The surface in question poses a mixed chemical problem. Part of it is a greasy patch made of small and medium hydrophobic side chains, which offers shape but few polar handles. Around that patch lie charged groups of both signs and a polar loop. A binder has to cover the first without wasting charge on it, and answer the second with the right partners.

The target is a DUF2922 domain-containing protein from Curtobacterium, and the sequence shown may be only one domain of it.

Target sequence: MADPIFEQVFTVARGDEAITSYQMTQAKAEADLARVQAAMVTASLTPDIVLATVEKTTTYGKPIPITA

The binder is a nanobody, a single antibody domain that makes contact mainly through three loops, CDR1, CDR2 and CDR3. Its residues are numbered sequentially along the chain shown, not by an antibody numbering scheme.

Starting nanobody sequence: QVQLQESGGGLVQAGGSLRLSCAASGRSFKIIFMGWFRQAPGKEREFVAAIIWLDGSTKYVDSVKGRFTISRDNSKNTVYLEMNSLKPEDTAVYYCGAFVEVYLGDGDSTPDFYWGQGTQVTVSS

Predicted structure:
């Protein structure tokens, strides 16, 4: 079994769910937050959004042989 | 990119009803919210109604509350505007607007607004 891989990614969340793609940099997710907030205000929606940090852990299982 | 196609506009007598539809299509996208805006001749485009895709929360301009209903069909990427008790002052071109994240092949994604071409609604007295 391979060692776990830990990654920190960022997103814009509403409640406890992501509403944008996960981003590898905080700066990009902050730009997304500003865009979503401005757009929701323009559409008279209540944003209720936050920047969220998501810790991603990946563990690979047994290799599956690939045959041609 | 995402394309928005409105339908359902037309001519109707005051007190009548119409149902507008707007279907979003394109490659690999995620809708954040969709809404309806309208523009009467000589006026600026104004907000009518919107729906947040994640939880279905809605908002309406005061002048249409109780008469218009926005709804969505997630499986068809389609938003609807059911317009009842129509008045001559509802006459306008109705535009579908969507705030959508498009997933590009290089892993880049940026949420942005997309607009339809509009559908005419004319309410005669």
């Amino acid at each position: 079994m391979a060692d776990p891989i830990f990654e920190q990614v960022f997103t814009v969340a509403r409640g406890d769910e992501a509403i944008t793609s996960y981003q590898m940099t905080q700066a990009k997710a902050e730009a997304d937050l500003a865009r979503v907030q401005a757009a929701m205000v323009t559409a008279s929606l209540t944003p209720d959004i936050v920047l969220a940090t998501v810790e991603k852990t990946t563990t690979y299982g047994k290799p599956i042989p690939i045959t041609a | 990119q995402v394309q928005l196609q409105e339908s359902g506009g037309g001519l109707v007598q005051a007190g009548g009803s119409l149902r507008l539809s707007c279907a979003a299509s394109g490659r690999s996208f995620k809708i954040i919210f969709m809404g309806w805006f309208r523009q009467a001749p000589g006026k600026e485009r104004e907000f009518v109604a919107a729906i947040i895709w994640l939880d279905g929360s809605t908002k309406y301009v005061d002048s249409v509350k109780g008469r218009f209903t926005i709804s969505r069909d997630n499986s068809k990427n389609t938003v609807y505007l059911e317009m009842n008790s129509l008045k001559p002052e509802d006459t306008a071109v109705y535009y579908c607007g969507a705030f959508v994240e498009v997933y590009l092949g290089d892993g880049d994604s940026t949420p942005d607004f997309y607009w339809g071409q509009g559908t005419q609604v004319t309410v005669s007295s």

On the target, the greasy patch comprises V36, A39, M40 and A43 from the helices, with L45 from a loop. The charged residues are R14, E17, K28, D32 and R35, and the polar loop includes T20, S21 and Q23. In the starting model, the binder's F33, F99 and F113 cover much of the patch, D55 pairs with target R14, D112 pairs with target R35, and E101 hydrogen-bonds to target S21.

Every effect described below comes from structures predicted by computer and judged at the modelled interface, not from laboratory measurement. Each round tests one mutation on the incumbent, the best design so far.

### Round 1: D112E

The sequence containing D112E is predicted to bind the target with essentially unchanged tightness, so the incumbent keeps D112. This CDR3 residue forms a salt bridge with target R35, and glutamate forms the same one. Some lighter contacts disappear elsewhere: the binder's K30 leaves target I19, I32 leaves V36, and T110 leaves R35. The likely reason for the even result is that both side chains carry the negative charge that R35 calls for.

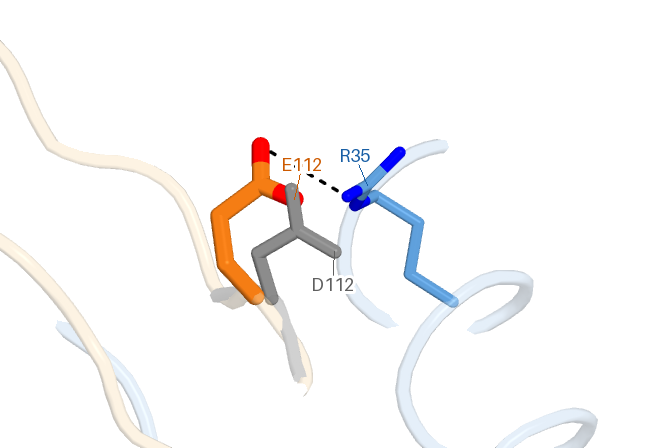
Close-up of D112E beside target R35, with the old side chain in gray, the new one in orange and the target's residue in blue. The close-ups each come from a single predicted structure, whose polar contacts are dashed; some don't hold up in repeat predictions, and the text doesn't count them.

### Round 2: L54R

The L54R variant is predicted to show weaker binding than the incumbent, so L54 stays. In CDR2, leucine 54 rests against target E17 and I19. Arginine gains a salt bridge with E17 and a hydrogen bond to the backbone of A18, but gives up I19. Contacts from the binder's K30, I32 and K59 also vanish, while D108 picks up a salt bridge with target K28. The new polar bonds evidently don't pay their way in the prediction. One plausible cost is placing a positive charge in a neighborhood that already contains target R14.

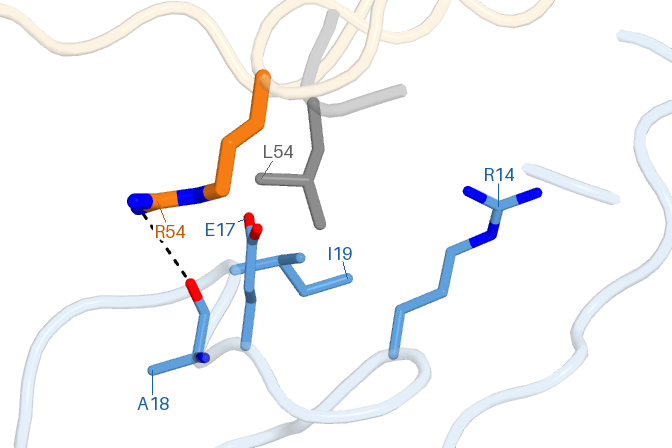
Close-up of L54R, with target residues R14, E17, A18 and I19.

### Round 3: F33K

When F33K is introduced into the incumbent, predicted binding to the target declines sharply, and F33 is retained. This CDR1 phenylalanine sits over the greasy patch, touching target A39, M40, A43 and L45. With lysine, the model no longer settles on a trustworthy bound arrangement, so there are no new contacts to interpret. The probable cause is simple: a charged side chain is a poor substitute for an aromatic ring among hydrophobic neighbors.

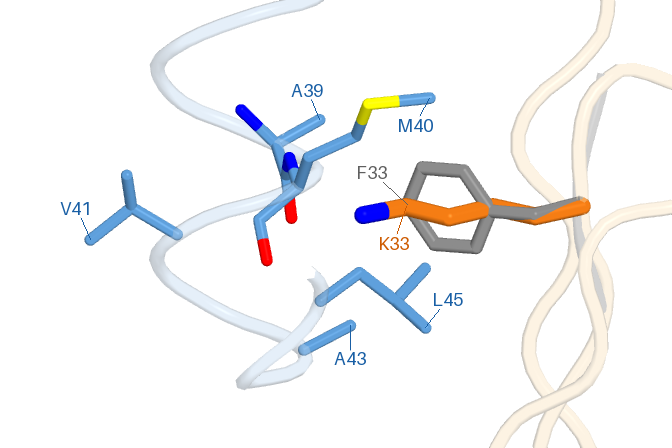
F33K laid onto the earlier design's pose, with target residues A39, M40, V41, A43 and L45.

### Round 4: S57I

The S57I variant is likely to bind the target more avidly than the incumbent, according to the prediction, and I57 is carried forward. Position 57 lies in CDR2, at the margin of the interface. Serine makes only marginal contact with target R14, and so does isoleucine. No other contact change is seen, so the contacts do not explain the gain. It is safer to record this one as an unexplained improvement than to invent a mechanism.

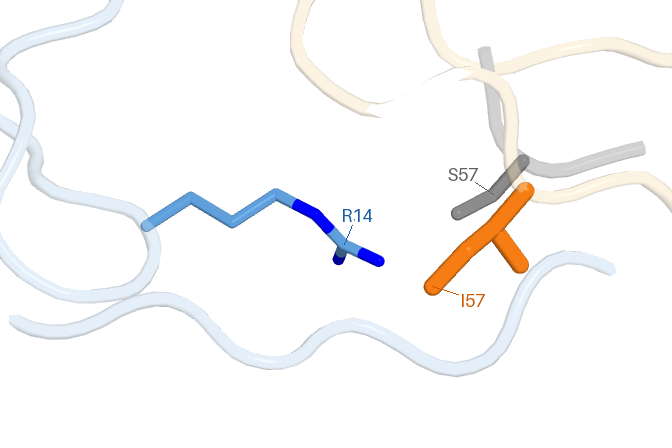
Close-up of S57I, with target residue R14.

### Round 5: F113W

Should F113W be made, recognition of the target is predicted to improve, and W113 joins I57 in the incumbent. Phenylalanine 113, in CDR3, touches target A39. Tryptophan keeps that contact and adds T42, while the binder's P111 now also meets target V36. A reasonable inference is that the larger aromatic side chain covers more of the helix surface without giving up its hydrophobic character.

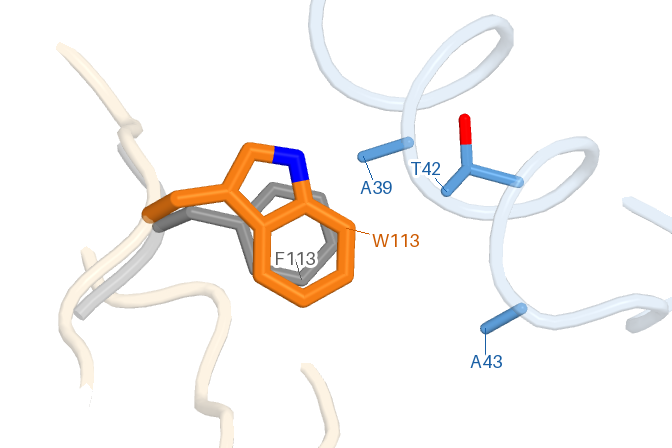
Close-up of F113W, with target residues A39, T42 and A43.

### Round 6: I52E

The sequence containing I52E is predicted to bind the target more loosely, so I52 remains. This CDR2 isoleucine lies against target R14 and L45. Glutamate still touches L45 and forms a salt bridge with R14, which looks attractive on paper. However, the binder's D55 already pairs with that arginine, and L54 loses its contact with it. F37 and P111 gain contacts with target T42 and R35, without rescuing the prediction. The likely penalty is a charged group placed next to hydrophobic L45.

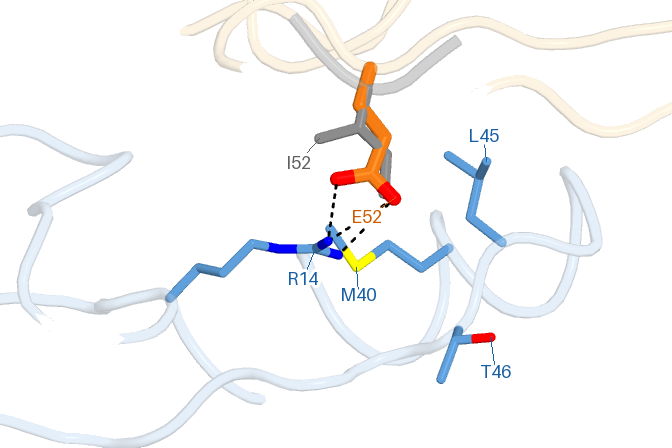
Close-up of I52E, with target residues R14, M40, L45 and T46.

### Round 7: D55E

The D55E variant is predicted to show weaker binding than the incumbent, and D55 is kept. Aspartate 55, in CDR2, holds a salt bridge with target R14. Glutamate preserves the bridge and adds side-chain contact with the same arginine, but the neighboring L54 no longer touches it. Since the charge is unchanged, the extra length of glutamate is the likeliest source of the loss. Compare target R35, where round 1 predicts that either acid will do.

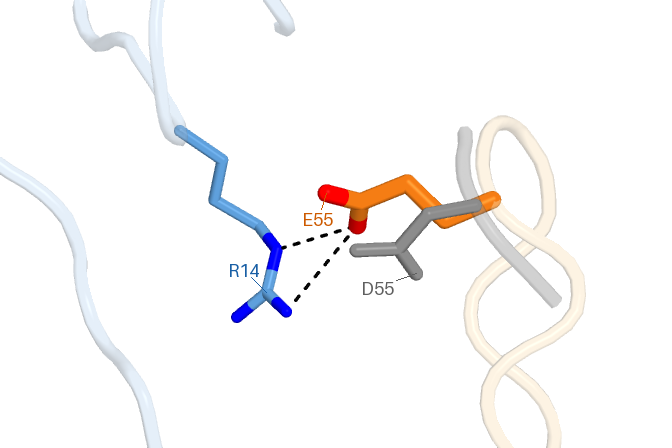
Close-up of D55E, with target residue R14.

### Round 8: I52L

When I52L is introduced into the incumbent, predicted binding to the target declines, so isoleucine stays at 52. Leucine touches the same two target residues, R14 and L45. Elsewhere, the binder's F37 gains target T42, and L54 loses R14. These shifts are too small to account firmly for the result. Leucine and isoleucine match in size and greasiness but differ in where they branch, so shape is a tentative explanation.

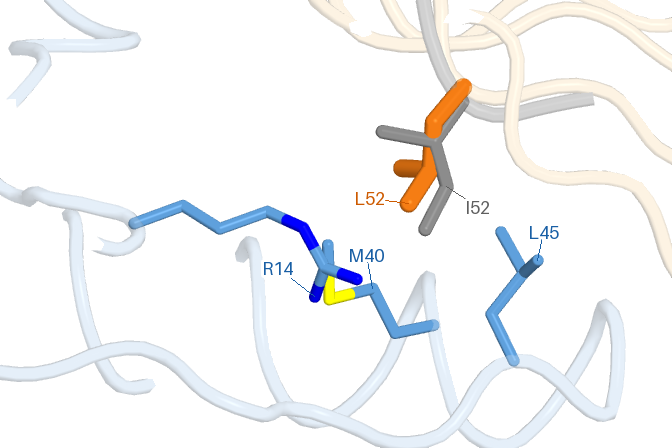
Close-up of I52L, with target residues R14, M40 and L45.

### Round 9: K30T

The K30T variant is likely to bind the target about as well as the incumbent, by this prediction, and K30 stays in place. Lysine 30, in CDR1, hydrogen-bonds to the backbone of target A18 and lies against I19. Threonine makes no steady contact with the target at all. Losing both interactions at little predicted cost suggests that they contribute little, perhaps because a long, flexible lysine gains little from being held in place.

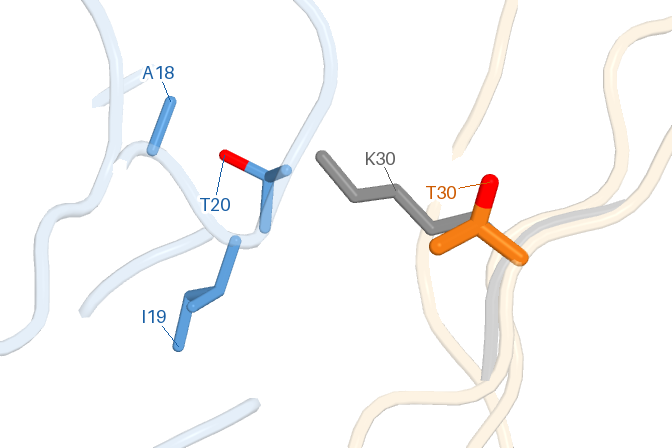
Close-up of K30T, with target residues A18, I19 and T20.

### Round 10: I32L

Should I32L be made, recognition of the target is predicted to deteriorate, and the incumbent keeps I32. This CDR1 isoleucine presses against target V36. Leucine only grazes V36, I19 and T20, trading one good contact for three faint ones. Nearby, the binder's K30 moves its hydrogen bond from the backbone of A18 to that of I19, and L54 loses target R14. As the two side chains are equally greasy, the difference in branching probably matters here.

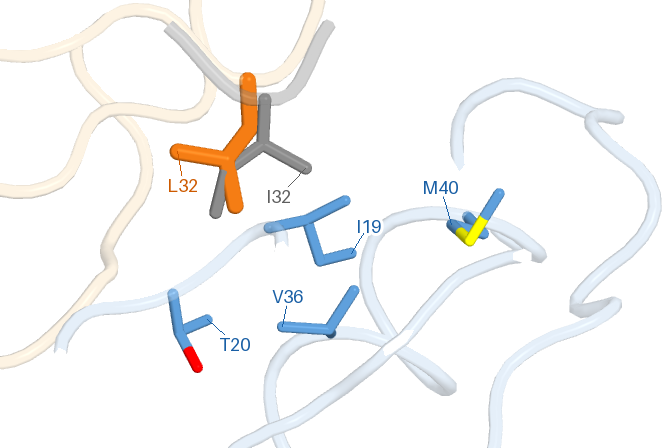
Close-up of I32L, with target residues I19, T20, V36 and M40.

### Round 11: P111L

The sequence containing P111L is predicted to bind the target with much the same tightness, so P111 is not replaced. Proline 111, in CDR3, touches target D32 and V36, and its backbone hydrogen-bonds to R35. Leucine keeps all of this and adds T20. In exchange, the binder's T110 loses R35, and I32 shifts from V36 to I19. The surviving backbone bond, which does not depend on the side chain, may help explain why the swap is tolerated.

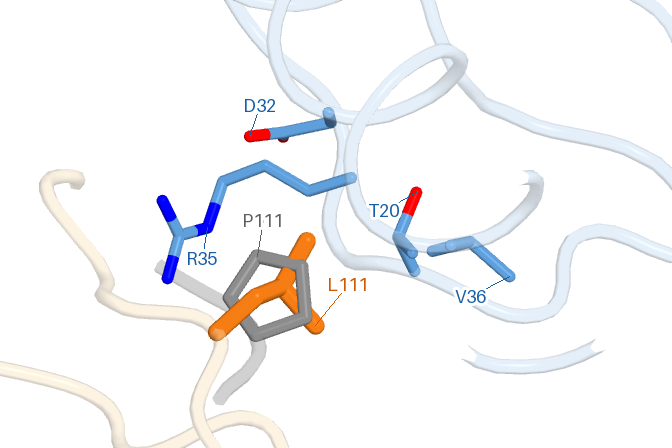
Close-up of P111L, with target residues T20, D32, R35 and V36.

### Round 12: D55H

The D55H variant is predicted to show far weaker binding than the incumbent, and D55 stays. Histidine still touches target R14 and hydrogen-bonds to it, but the salt bridge is gone. The binder's I32 and P111 lose V36, and L54 loses R14, while D108 gains a salt bridge with target K28. The best inference is that R14 needs a full negative charge opposite it, which histidine cannot supply.

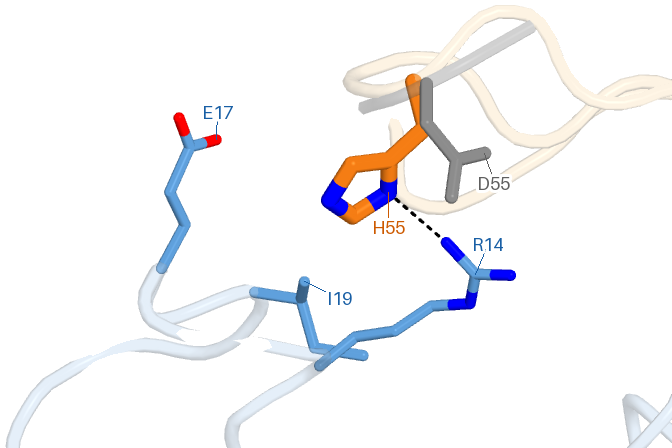
Close-up of D55H, with target residues R14, E17 and I19.

### Round 13: E101L

When E101L is introduced into the incumbent, predicted binding to the target declines, so E101 is kept. This CDR3 glutamate touches target T20 and S21, hydrogen-bonding to both the side chain and the backbone of S21. It also sits uncomfortably near target D32, another negative charge. Leucine removes that clash of charge but retains only the T20 contact. Contacts made by the binder's K30, I32 and S109 are lost too. Leucine's side chain cannot hydrogen-bond, which probably outweighs the electrostatic relief.

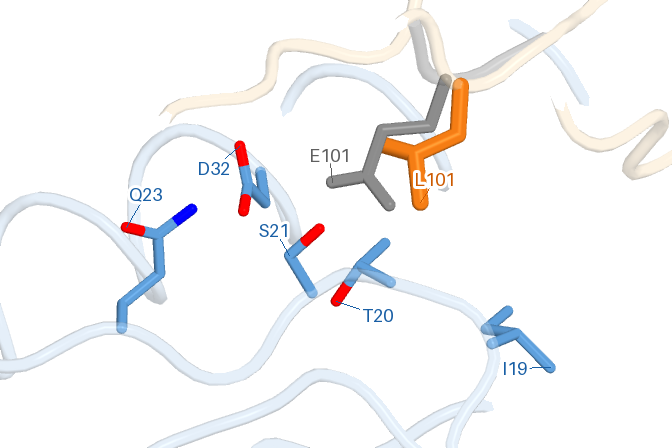
Close-up of E101L, with target residues I19, T20, S21, Q23 and D32.

### Round 14: F99L

The F99L variant is likely to bind the target less avidly than the incumbent, on this prediction, and F99 remains. Phenylalanine 99, in CDR3, spans target R35, V36 and A39. Leucine holds on to V36 and A39 but lets go of R35. The binder's P111 and D112 lose their hydrogen bond and salt bridge with that same arginine. The smaller, non-aromatic side chain probably leaves R35 less well held.

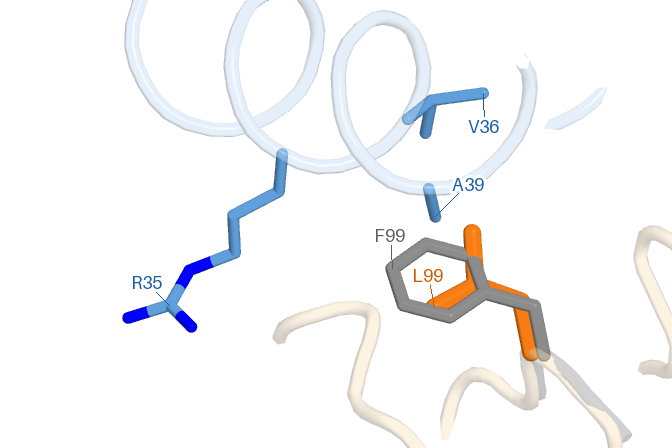
Close-up of F99L, with target residues R35, V36 and A39.

### Round 15: F33K

Should F33K be made again, now on an incumbent carrying I57 and W113, recognition of the target is predicted to deteriorate badly. F33 stays. The phenylalanine still covers target A39, M40, A43 and L45, and the lysine version again yields no dependable bound model. The earlier inference holds in this new background: the hydrophobic patch has no obvious partner for a positive charge.

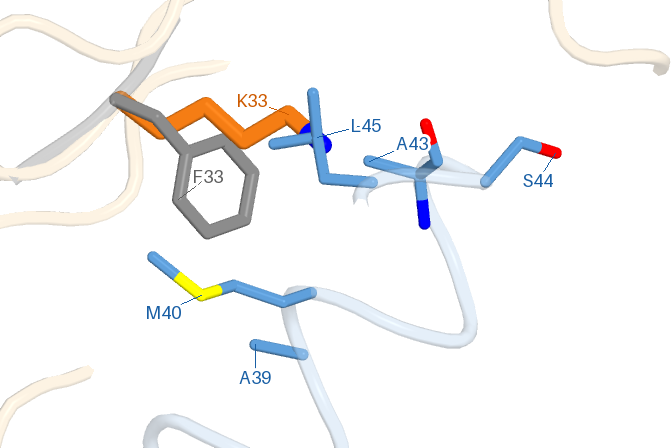
F33K laid onto the earlier design's pose, with target residues A39, M40, A43, S44 and L45.

### Round 16: W113K

The sequence containing W113K is predicted to bind the target much more loosely, so the incumbent keeps W113. Tryptophan covers target A39 and T42, whereas lysine offers only glancing contact with T42. The binder's D108 gains a salt bridge with target K28, and the backbone of S109 switches its hydrogen bond from K28 to Q23. Neither offsets the loss. As at position 33, replacing an aromatic ring with a charge likely strips away hydrophobic cover.

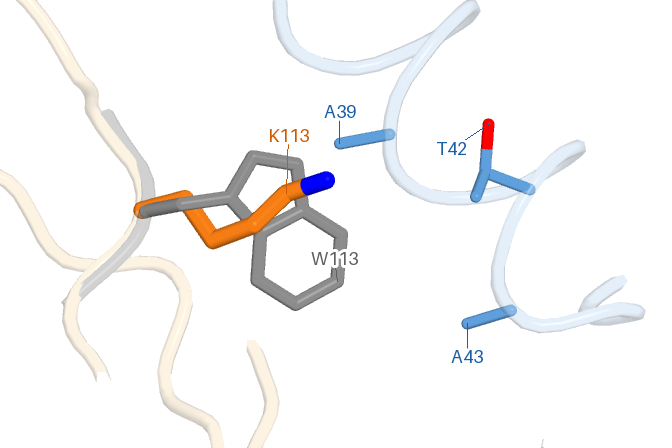
Close-up of W113K, with target residues A39, T42 and A43.

### Round 17: L54I

The L54I variant is predicted to show binding on par with the incumbent, and L54 is retained. In the current model, leucine 54 touches target R14, E17 and I19. Isoleucine keeps the last two and loses R14, although the binder's D55 now makes added side-chain contact with that arginine. One greasy residue replaces another of equal size, which fits the lack of any clear predicted change.

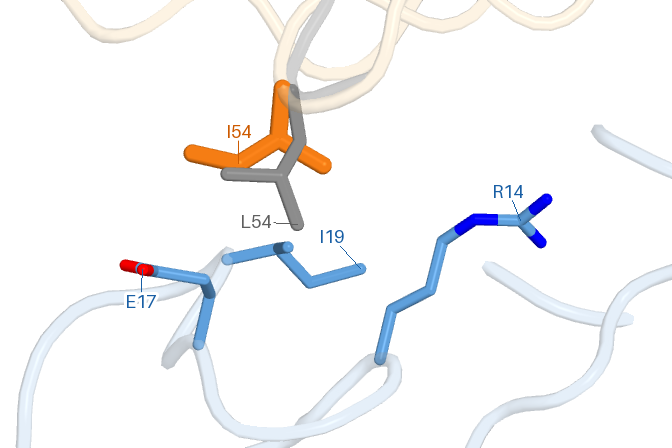
Close-up of L54I, with target residues R14, E17 and I19.

### Round 18: P111V

When P111V is introduced into the incumbent, predicted binding to the target holds steady, and P111 stays. Valine touches target D32 and R35 but not V36, and the binder's T110 loses R35. The backbone hydrogen bond from position 111 to R35 persists, as it does with leucine. That shared feature again offers a plausible reason for the tolerance.

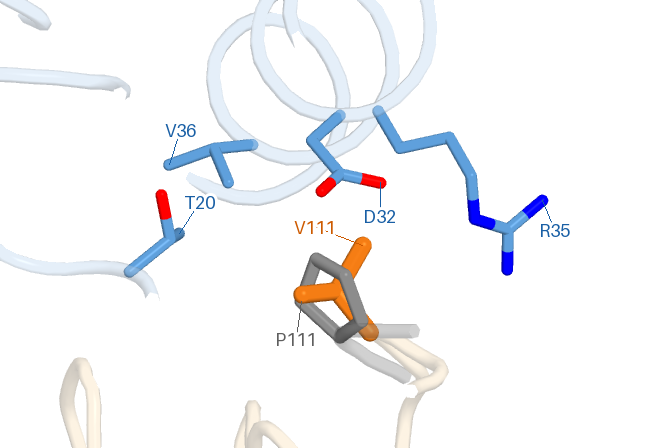
Close-up of P111V, with target residues T20, D32, R35 and V36.

### Round 19: L54Q

The L54Q variant is likely to bind the target more avidly than the incumbent, the prediction suggests, and Q54 is carried forward. Leucine offers only nonpolar contact with target R14, E17 and I19. Glutamine gives up I19 but hydrogen-bonds to R14, both side chain and backbone, and to E17. The binder's F37 also gains T42. Being polar yet uncharged, glutamine can plausibly satisfy the positive R14 and the negative E17 together, where arginine would suit only E17.

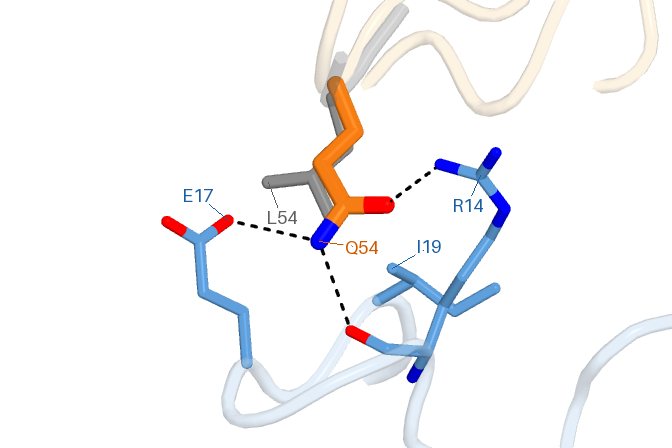
Close-up of L54Q, with target residues R14, E17 and I19.

### The final design

The best design overall combines S57I, F113W and L54Q, and it is predicted to bind far better than the starting nanobody.

Final nanobody sequence: QVQLQESGGGLVQAGGSLRLSCAASGRSFKIIFMGWFRQAPGKEREFVAAIIWQDGITKYVDSVKGRFTISRDNSKNTVYLEMNSLKPEDTAVYYCGAFVEVYLGDGDSTPDWYWGQGTQVTVSS

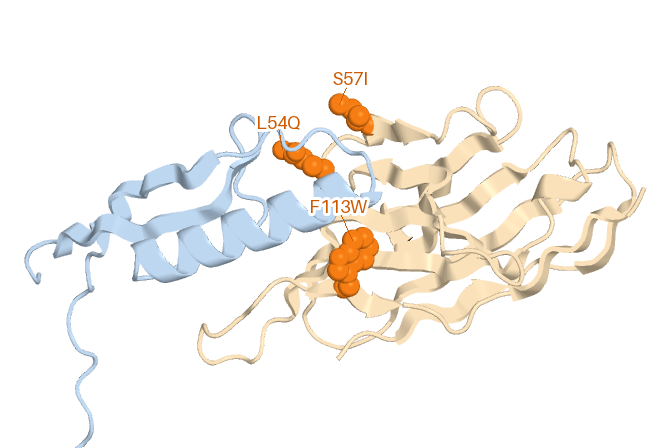
The whole final complex, with the target in pale blue, the binder in pale orange and the side chains that differ from the start as orange spheres.

### What this target wants from a binder

The predictions favor aromatic cover over the greasy patch. Position 33 wants its phenylalanine, and lysine there fails badly in two backgrounds. Position 113 favors tryptophan over phenylalanine, with lysine far worse. Position 99 favors phenylalanine over leucine. Beside these, positions 32 and 52 both favor isoleucine over leucine, a preference that seems to concern shape, though the contacts give only partial support.

The charged surroundings want matched partners. Opposite target R14, position 55 favors aspartate: glutamate is predicted to be worse, and histidine much worse. Opposite target R35, position 112 accepts either acid. Position 101 favors glutamate for its hydrogen bonds to target S21, despite nearby D32. Position 54, between target R14 and E17, favors neutral, polar glutamine; leucine and isoleucine are about equal to each other, and arginine is disfavored.

Some positions look forgiving. Position 111 tolerates proline, leucine or valine while its backbone bond to target R35 persists, and position 30 tolerates threonine. Isoleucine at 57 is favored for reasons the contacts do not reveal.

What to avoid, then, is charge placed against the hydrophobic patch, loss of the acid facing target R14, and the assumption that a new salt bridge must help. Both L54R and I52E gain one, and both are predicted to bind less well.